# A minibinder for a Nocardioidaceae anti-anti-sigma factor

The binder covered a mostly helical surface of an anti-anti-sigma factor from Nocardioidaceae: a patch of leucines and valine, bordered by arginines on one side and small polar residues on another. The starting design, 81 residues long, met it with helices 1 and 3. All structures and binding effects here were computed, not measured, and may be mistaken.

Target: MRTPAHVLLHDEAVVTLTEADVAEGTAELRWQLRDLVLSGVRRIVVDVAAIDRLPSTTLAALLSAHRACRARGGGVRIRNPNRATLDLLRHTGLHRVFAVEPAPAATDR

Starting binder: MNEKEKEKEKESEEDKEKWVKLLEKQFQAFLKQFAKDNPELRRAFYRAYDKAMEKLFSGDGEPDLEELYLELLELFLKAAA

Here is the predicted structure of the unmutated complex.
Amino acid sequence: MRTPAHVLLHDEAVVTLTEADVAEGTAELRWQLRDLVLSGVRRIVVDVAAIDRLPSTTLAALLSAHRACRARGGGVRIRNPNRATLDLLRHTGLHRVFAVEPAPAATDR
Amino acid sequence: MNEKEKEKEKESEEDKEKWVKLLEKQFQAFLKQFAKDNPELRRAFYRAYDKAMEKLFSGDGEPDLEELYLELLELFLKAAA
Repeated sequence: MRTPAHVLLHDEAVVTLTEADVAEGTAELRWQLRDLVLSGVRRIVVDVAAIDRLPSTTLAALLSAHRACRARGGGVRIRNPNRATLDLLRHTGLHRVFAVEPAPAATDR
Repeated sequence: MNEKEKEKEKESEEDKEKWVKLLEKQFQAFLKQFAKDNPELRRAFYRAYDKAMEKLFSGDGEPDLEELYLELLELFLKAAA
């Protein structure tokens, strides 16, 4: 028995960002996102619960993946942004580009 | 010009005005967020904005206004790094 990940995803993938992913360059993140798109994923959910501040380089990588997903009718969504991230997205207008999935309200701290 | 062409032209003009307003709002937001102390970045943003406005109004076969917008956003984000 192998994992049924292909069935559970239904052309969707979840990527959880760590502070290591955003502390240096974004090359590994961009390769990971590209590999997902090439494997047939059209919707990527990026979980940023662990991230204090999203750098502009990380946002650029997410936007590049969003454009690739958009070409197939999908896009990138952001899950669990903290208040600073929400403010950044709203102030830059990127909330119109990335759909934002706040966690269910039970985790508002 | 038939009704389909009239509706396409009207929707195209409304889309263009919508994207101009969005670009202006986003341009000001990016300047505030990223370019407070970076005059070279401010200059790059103004140049990119001017080119986008030229493409919008030239009418030379602009294929996808949303894709142009996203492409410019990505350039802004990379420049801000």

Each round edited the binder and compared the variant with the running best, initially the starting design.

## Helix 3 and the loop before it

Round 1 tried Leu73Phe. All told, the variant was predicted to bind more weakly. Leu73, on helix 3, had grazed target Leu63, Leu94 and Val97, whereas the phenylalanine variant had no reliable placement. A rigid ring may have been too bulky there.

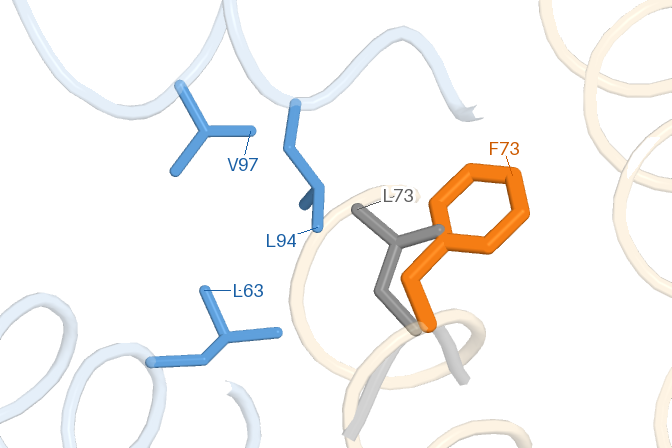
Leu73Phe near target Leu63, Leu94 and Val97, with the old side chain gray, the new one orange and target residues blue. Here and below, any dashes link polar atoms that lie close in one sampled model; only those that persist from model to model count as bonds in the text.

Round 2 tried Asp64Trp, which the prediction placed about level with the running best. This loop residue lost its salt bridge to target Arg70, and binder Glu66 and Glu67 also lost contacts with that arginine. Binder Phe30 gained packing on target Leu94, perhaps compensating. Asp64 stayed.

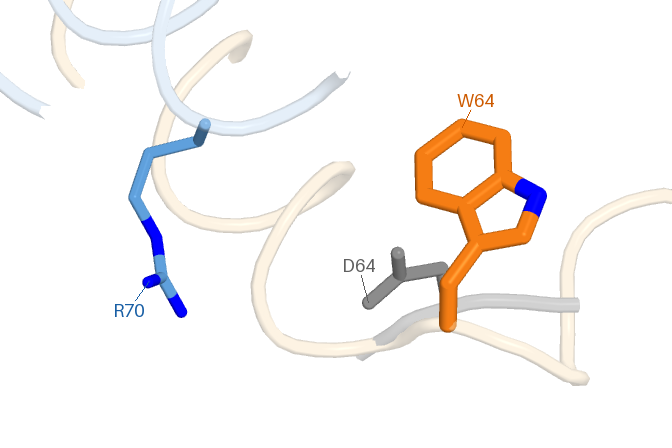
Asp64Trp beside target Arg70.

Round 3 combined Ala29Leu, Ala44Lys and Glu66Tyr. The predicted outcome was a more stable complex, and all three were carried forward. On helix 1, Leu29 packed against target His91, which alanine had only brushed. Tyr66 gave up glutamate's salt bridge to target Arg70 but still packed against it, as aromatic rings often do with arginine. Position 44, on helix 2, made no steady contact either way. No edit could be credited individually.

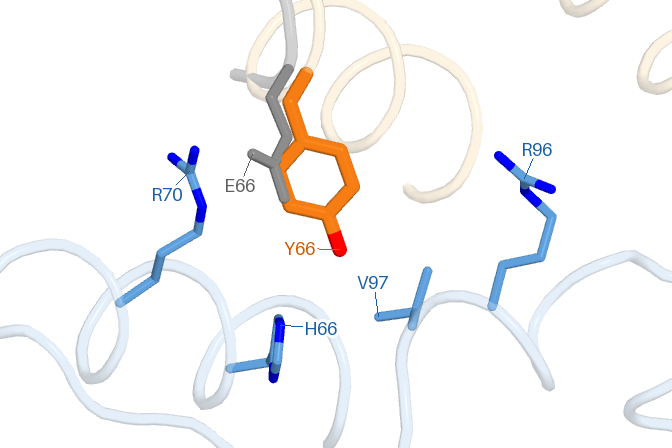
Glu66Tyr among target His66, Arg70, Arg96 and Val97.

Round 4 combined Gln26Tyr, Leu73Tyr, Glu74Ser and Leu77Val. Of the two designs, the running best was by far the better predicted binder, and the variant had no dependable pose. Gln26 had hydrogen-bonded to the backbone of target Thr92. Glu74 had packed on target Leu63 and Ser64 and paired with Arg67, while Leu77 had nestled among target Ser56, Leu59, Ala60, Leu63 and Leu94. Shortening both while enlarging positions 26 and 73 plausibly spoiled the fit.

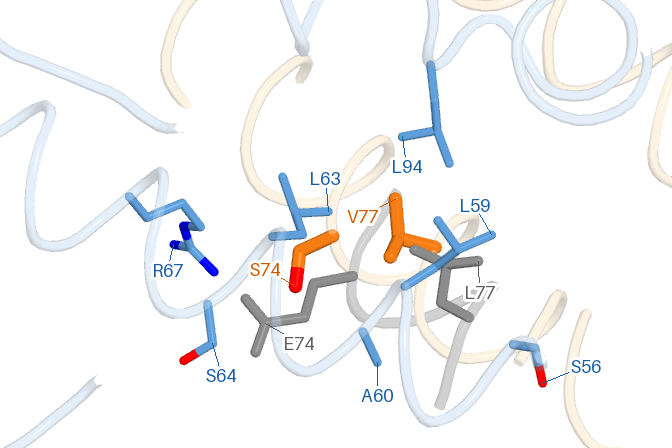
Leu77Val and Glu74Ser, laid onto the earlier design's pose, with target Ser56, Leu59, Ala60, Leu63, Ser64, Arg67 and Leu94.

## Helix 1 and the hydrophobic patch

Round 5 tried Lys4Asp. The computed verdict was that it mattered little, and it was set aside. Neither residue made steady contact with the target from this early part of helix 1.

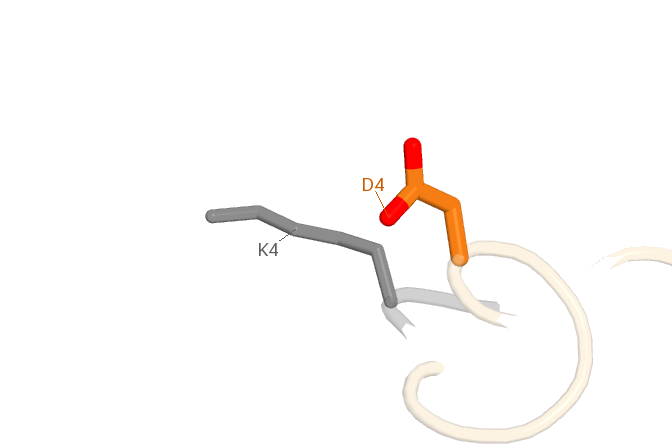
Lys4Asp, with no target residue close enough to draw.

Round 6 tried Leu73Gln. According to the prediction, it made the binder worse at holding the target. Glutamine packed on target Leu94, where leucine had lightly touched Leu63, Thr92, Leu94 and Val97. A polar amide probably suited these greasy surroundings poorly.

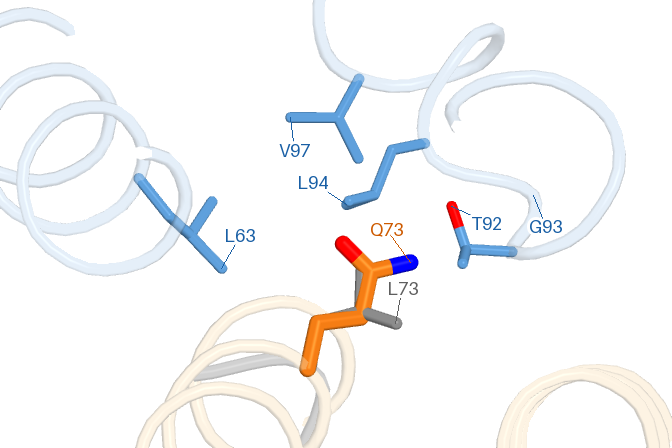
Leu73Gln with target Leu63, Thr92, Gly93, Leu94 and Val97.

Round 7 combined Lys8Pro, Lys25Glu and Gln33Arg, all on helix 1. Overall, predicted binding was about the same, and none was kept. Glu25 gained a salt bridge to target Arg96. Arg33, however, only skimmed target Leu88 and His91, whereas glutamine had packed on Leu88 and Thr92. Gain and loss may have cancelled. Position 8 had no steady contact before or after.

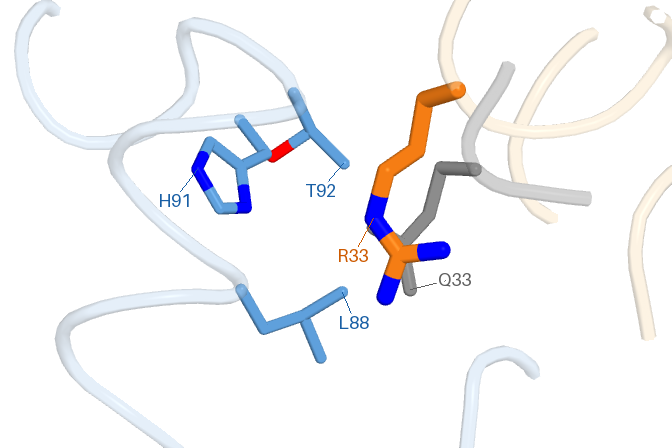
Gln33Arg near target Leu88, His91 and Thr92.

## The rim of the interface

Round 8 combined Gln26Ser, Phe30Trp, Tyr66Glu and Ala81Gln. The prediction put this variant below the running best. Ser26 lost the hydrogen bond to target Thr92's backbone, although Trp30 made one while keeping phenylalanine's packing there. Gln81 still packed on target Thr57 but lost the backbone hydrogen bond to Ser56. Glu66 restored its salt bridge to target Arg70, and binder Leu70 gained packing on target Leu63. These gains apparently did not cover the losses.

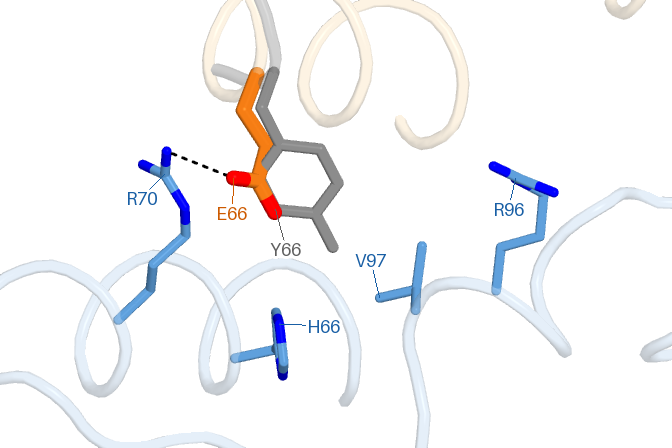
Tyr66Glu among target His66, Arg70, Arg96 and Val97.

Round 9 tried Tyr69Lys on helix 3. It was predicted to stabilize the complex and joined the running best. Tyrosine had grazed target Gly93, Arg96 and Val97, while lysine made no steady contact. Binder Phe30 gained packing on target Leu94, and binder Asp64 lost its bridge to target Arg70. Removing the ring may have let the binder settle differently.

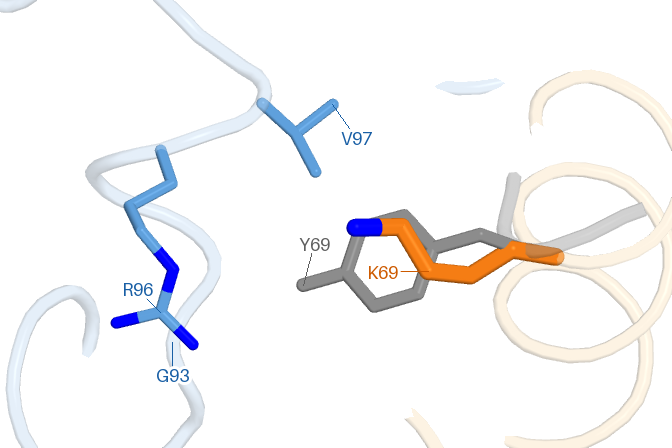
Tyr69Lys near target Gly93, Arg96 and Val97.

Round 10 combined Lys4Asp, Lys25Glu, Asp50Arg on helix 2 and Pro63Ala in the loop. Between this variant and the running best, the prediction favored the variant, so all four were carried forward. None of these positions touched the target steadily before or after, and binder Phe30 lost its packing on target Leu94. The contacts did not explain the gain.

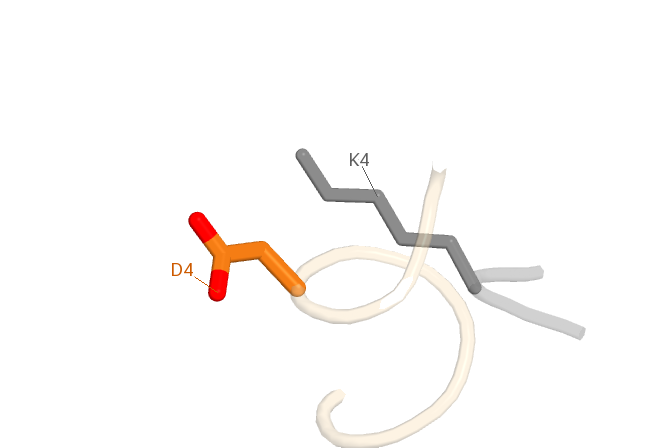
Lys4Asp, with the old binder laid onto the new pose and no target residue close enough to draw.

## The contacts around target Ser56

Round 11 tried Ala81Asn. The edit was computed to be inconsequential and was not kept. Like alanine, asparagine packed on target Thr57 and made a backbone hydrogen bond to Ser56, an interaction that needs no particular side chain.

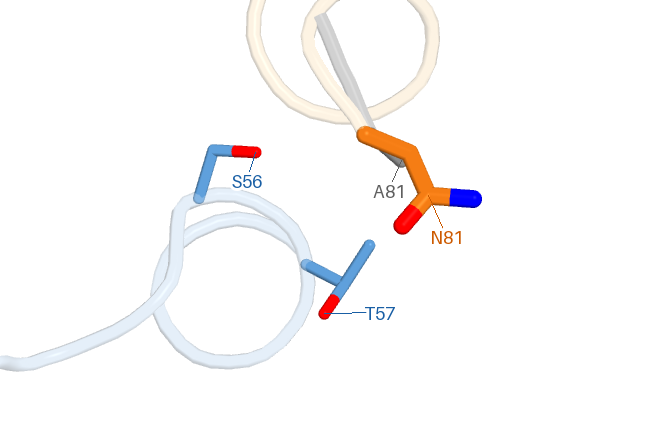
Ala81Asn beside target Ser56 and Thr57.

Round 12 combined Gln26Asn, Gln33Ser, Phe34Tyr and Leu77Val. The prediction made this binder far worse at holding the target, with no credible pose. The edits shortened two glutamines that had contacted target Thr92, added a hydroxyl to a ring packed on target Ser56 and Thr92, and trimmed the leucine in the hydrophobic patch. Valine's shorter reach and poorer helix propensity made it a suspect here and in round 4, but it was never tested alone.

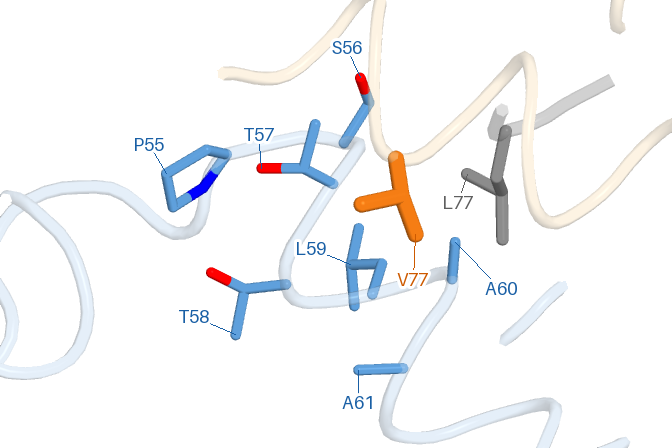
Leu77Val, laid onto the earlier design's pose, with target Pro55, Ser56, Thr57, Thr58, Leu59, Ala60 and Ala61.

## From the hydrophobic patch to the arginine edge

Round 13 repeated Leu73Gln on the updated running best. Altogether, the variant was expected to bind much more weakly. Glutamine again packed on target Leu94, but binder Gln26 lost its hydrogen bond to target Thr92, and binder Leu77 lost target Leu63. Despite its light contacts, Leu73 seemed to support its neighbors.

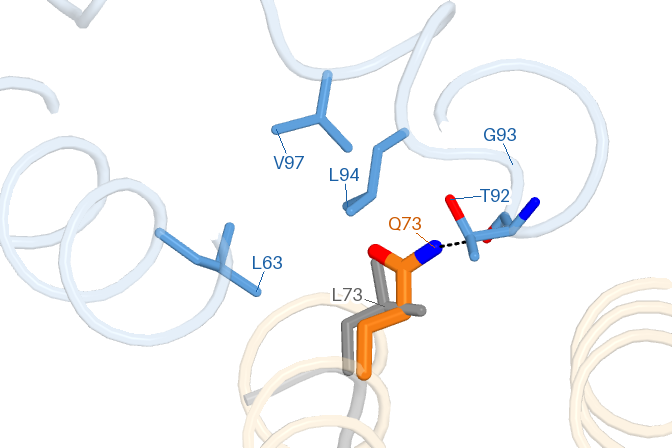
Leu73Gln with target Leu63, Thr92, Gly93, Leu94 and Val97.

Round 14 revisited Asp64Trp. The prediction placed it far below the running best, without a trustworthy pose. Asp64 had no steady target contact at this stage, so contacts did not explain the drop. Given round 2, tolerance for tryptophan apparently depended on the surrounding sequence.

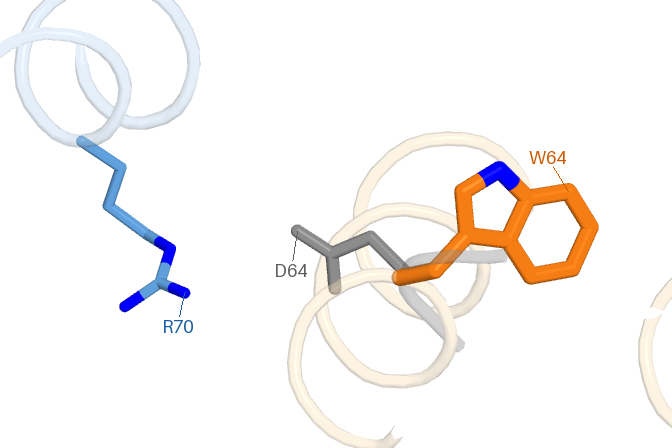
Asp64Trp beside target Arg70.

Round 15 combined Gln26Asp, Tyr66Phe, Ala80Met and Ala81Val. The modelled outcome was a less stable complex. Phe66 kept the packing on target Arg70, but Asp26 lost the bond to target Thr92. Met80 and Val81 packed on target Ser56 and Thr57, respectively, but both positions lost their backbone hydrogen bonds to Ser56. Binder Gln33 shifted from target Leu88 and Thr92 to His91, and binder Leu77 lost target Leu63, suggesting a broader displacement.

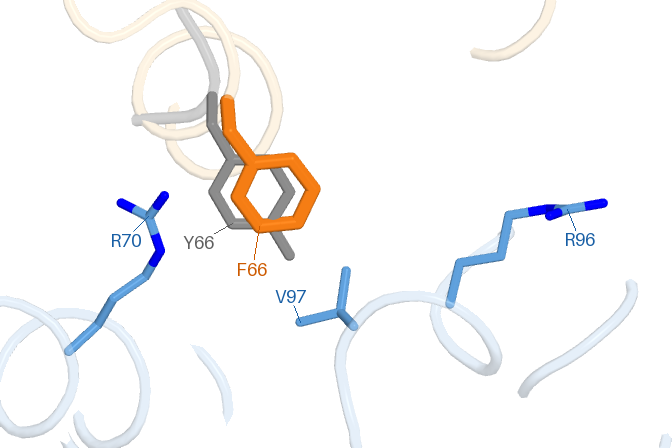
Tyr66Phe near target Arg70, Arg96 and Val97.

Round 16 tried Phe27Leu on helix 1. Of the two designs, the variant was the better predicted binder, and the edit was kept. Neither side chain contacted the target steadily. Altered packing within the binder was a possible but untested explanation.

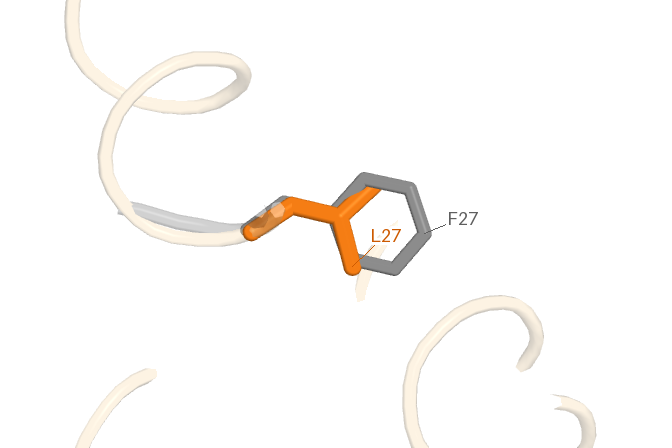
Phe27Leu, with no target residue close enough to draw.

## The whole interface

The round 16 design was the overall best, with a confidently modelled interface and far better predicted binding than the start. It carried Lys4Asp, Lys25Glu, Phe27Leu, Ala29Leu, Ala44Lys, Asp50Arg, Pro63Ala, Glu66Tyr and Tyr69Lys.

Final binder: MNEDEKEKEKESEEDKEKWVKLLEEQLQLFLKQFAKDNPELRRKFYRAYRKAMEKLFSGDGEADLYELKLELLELFLKAAA

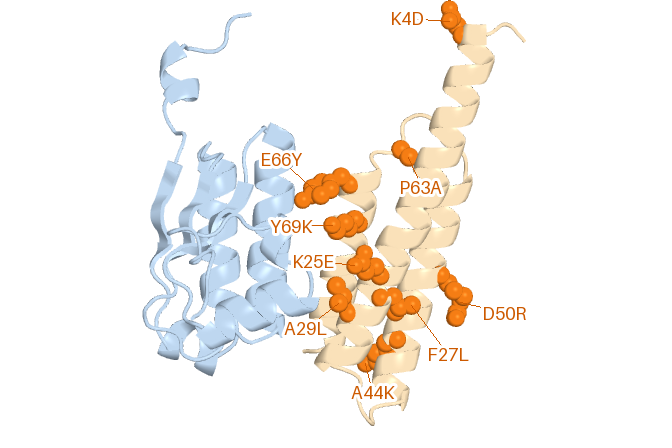
The final complex, with the target pale blue, the binder pale orange and side chains that differ from the start as orange spheres.

## What this target wants

The predictions favored aliphatic side chains over the hydrophobic patch: binder Leu77 reaching target Leu59, Ala60, Leu63 and Leu94, with Leu73 alongside and Leu70 on target Val97. At the arginine edge, the best design paired binder Asp64, Glu67 and Glu74 with target Arg67 and Arg70, and rested Tyr66 on the latter.

On helix 1, the favored arrangement had Gln26 bonded to target Thr92's backbone, with Leu29, Phe30, Gln33 and Phe34 packed across target His91, Thr92, Leu88 and Ser56. Alanines at binder positions 80 and 81 preserved backbone bonds to target Ser56, as did asparagine at 81. Outside the steady contacts, the predictions preferred binder Leu27 and Lys69 to the original aromatics.

They argued against phenylalanine or glutamine at binder position 73 and, in the later design, tryptophan at 64. Replacing Gln26 or shortening Leu77 also looked risky, though both were tested only alongside other edits.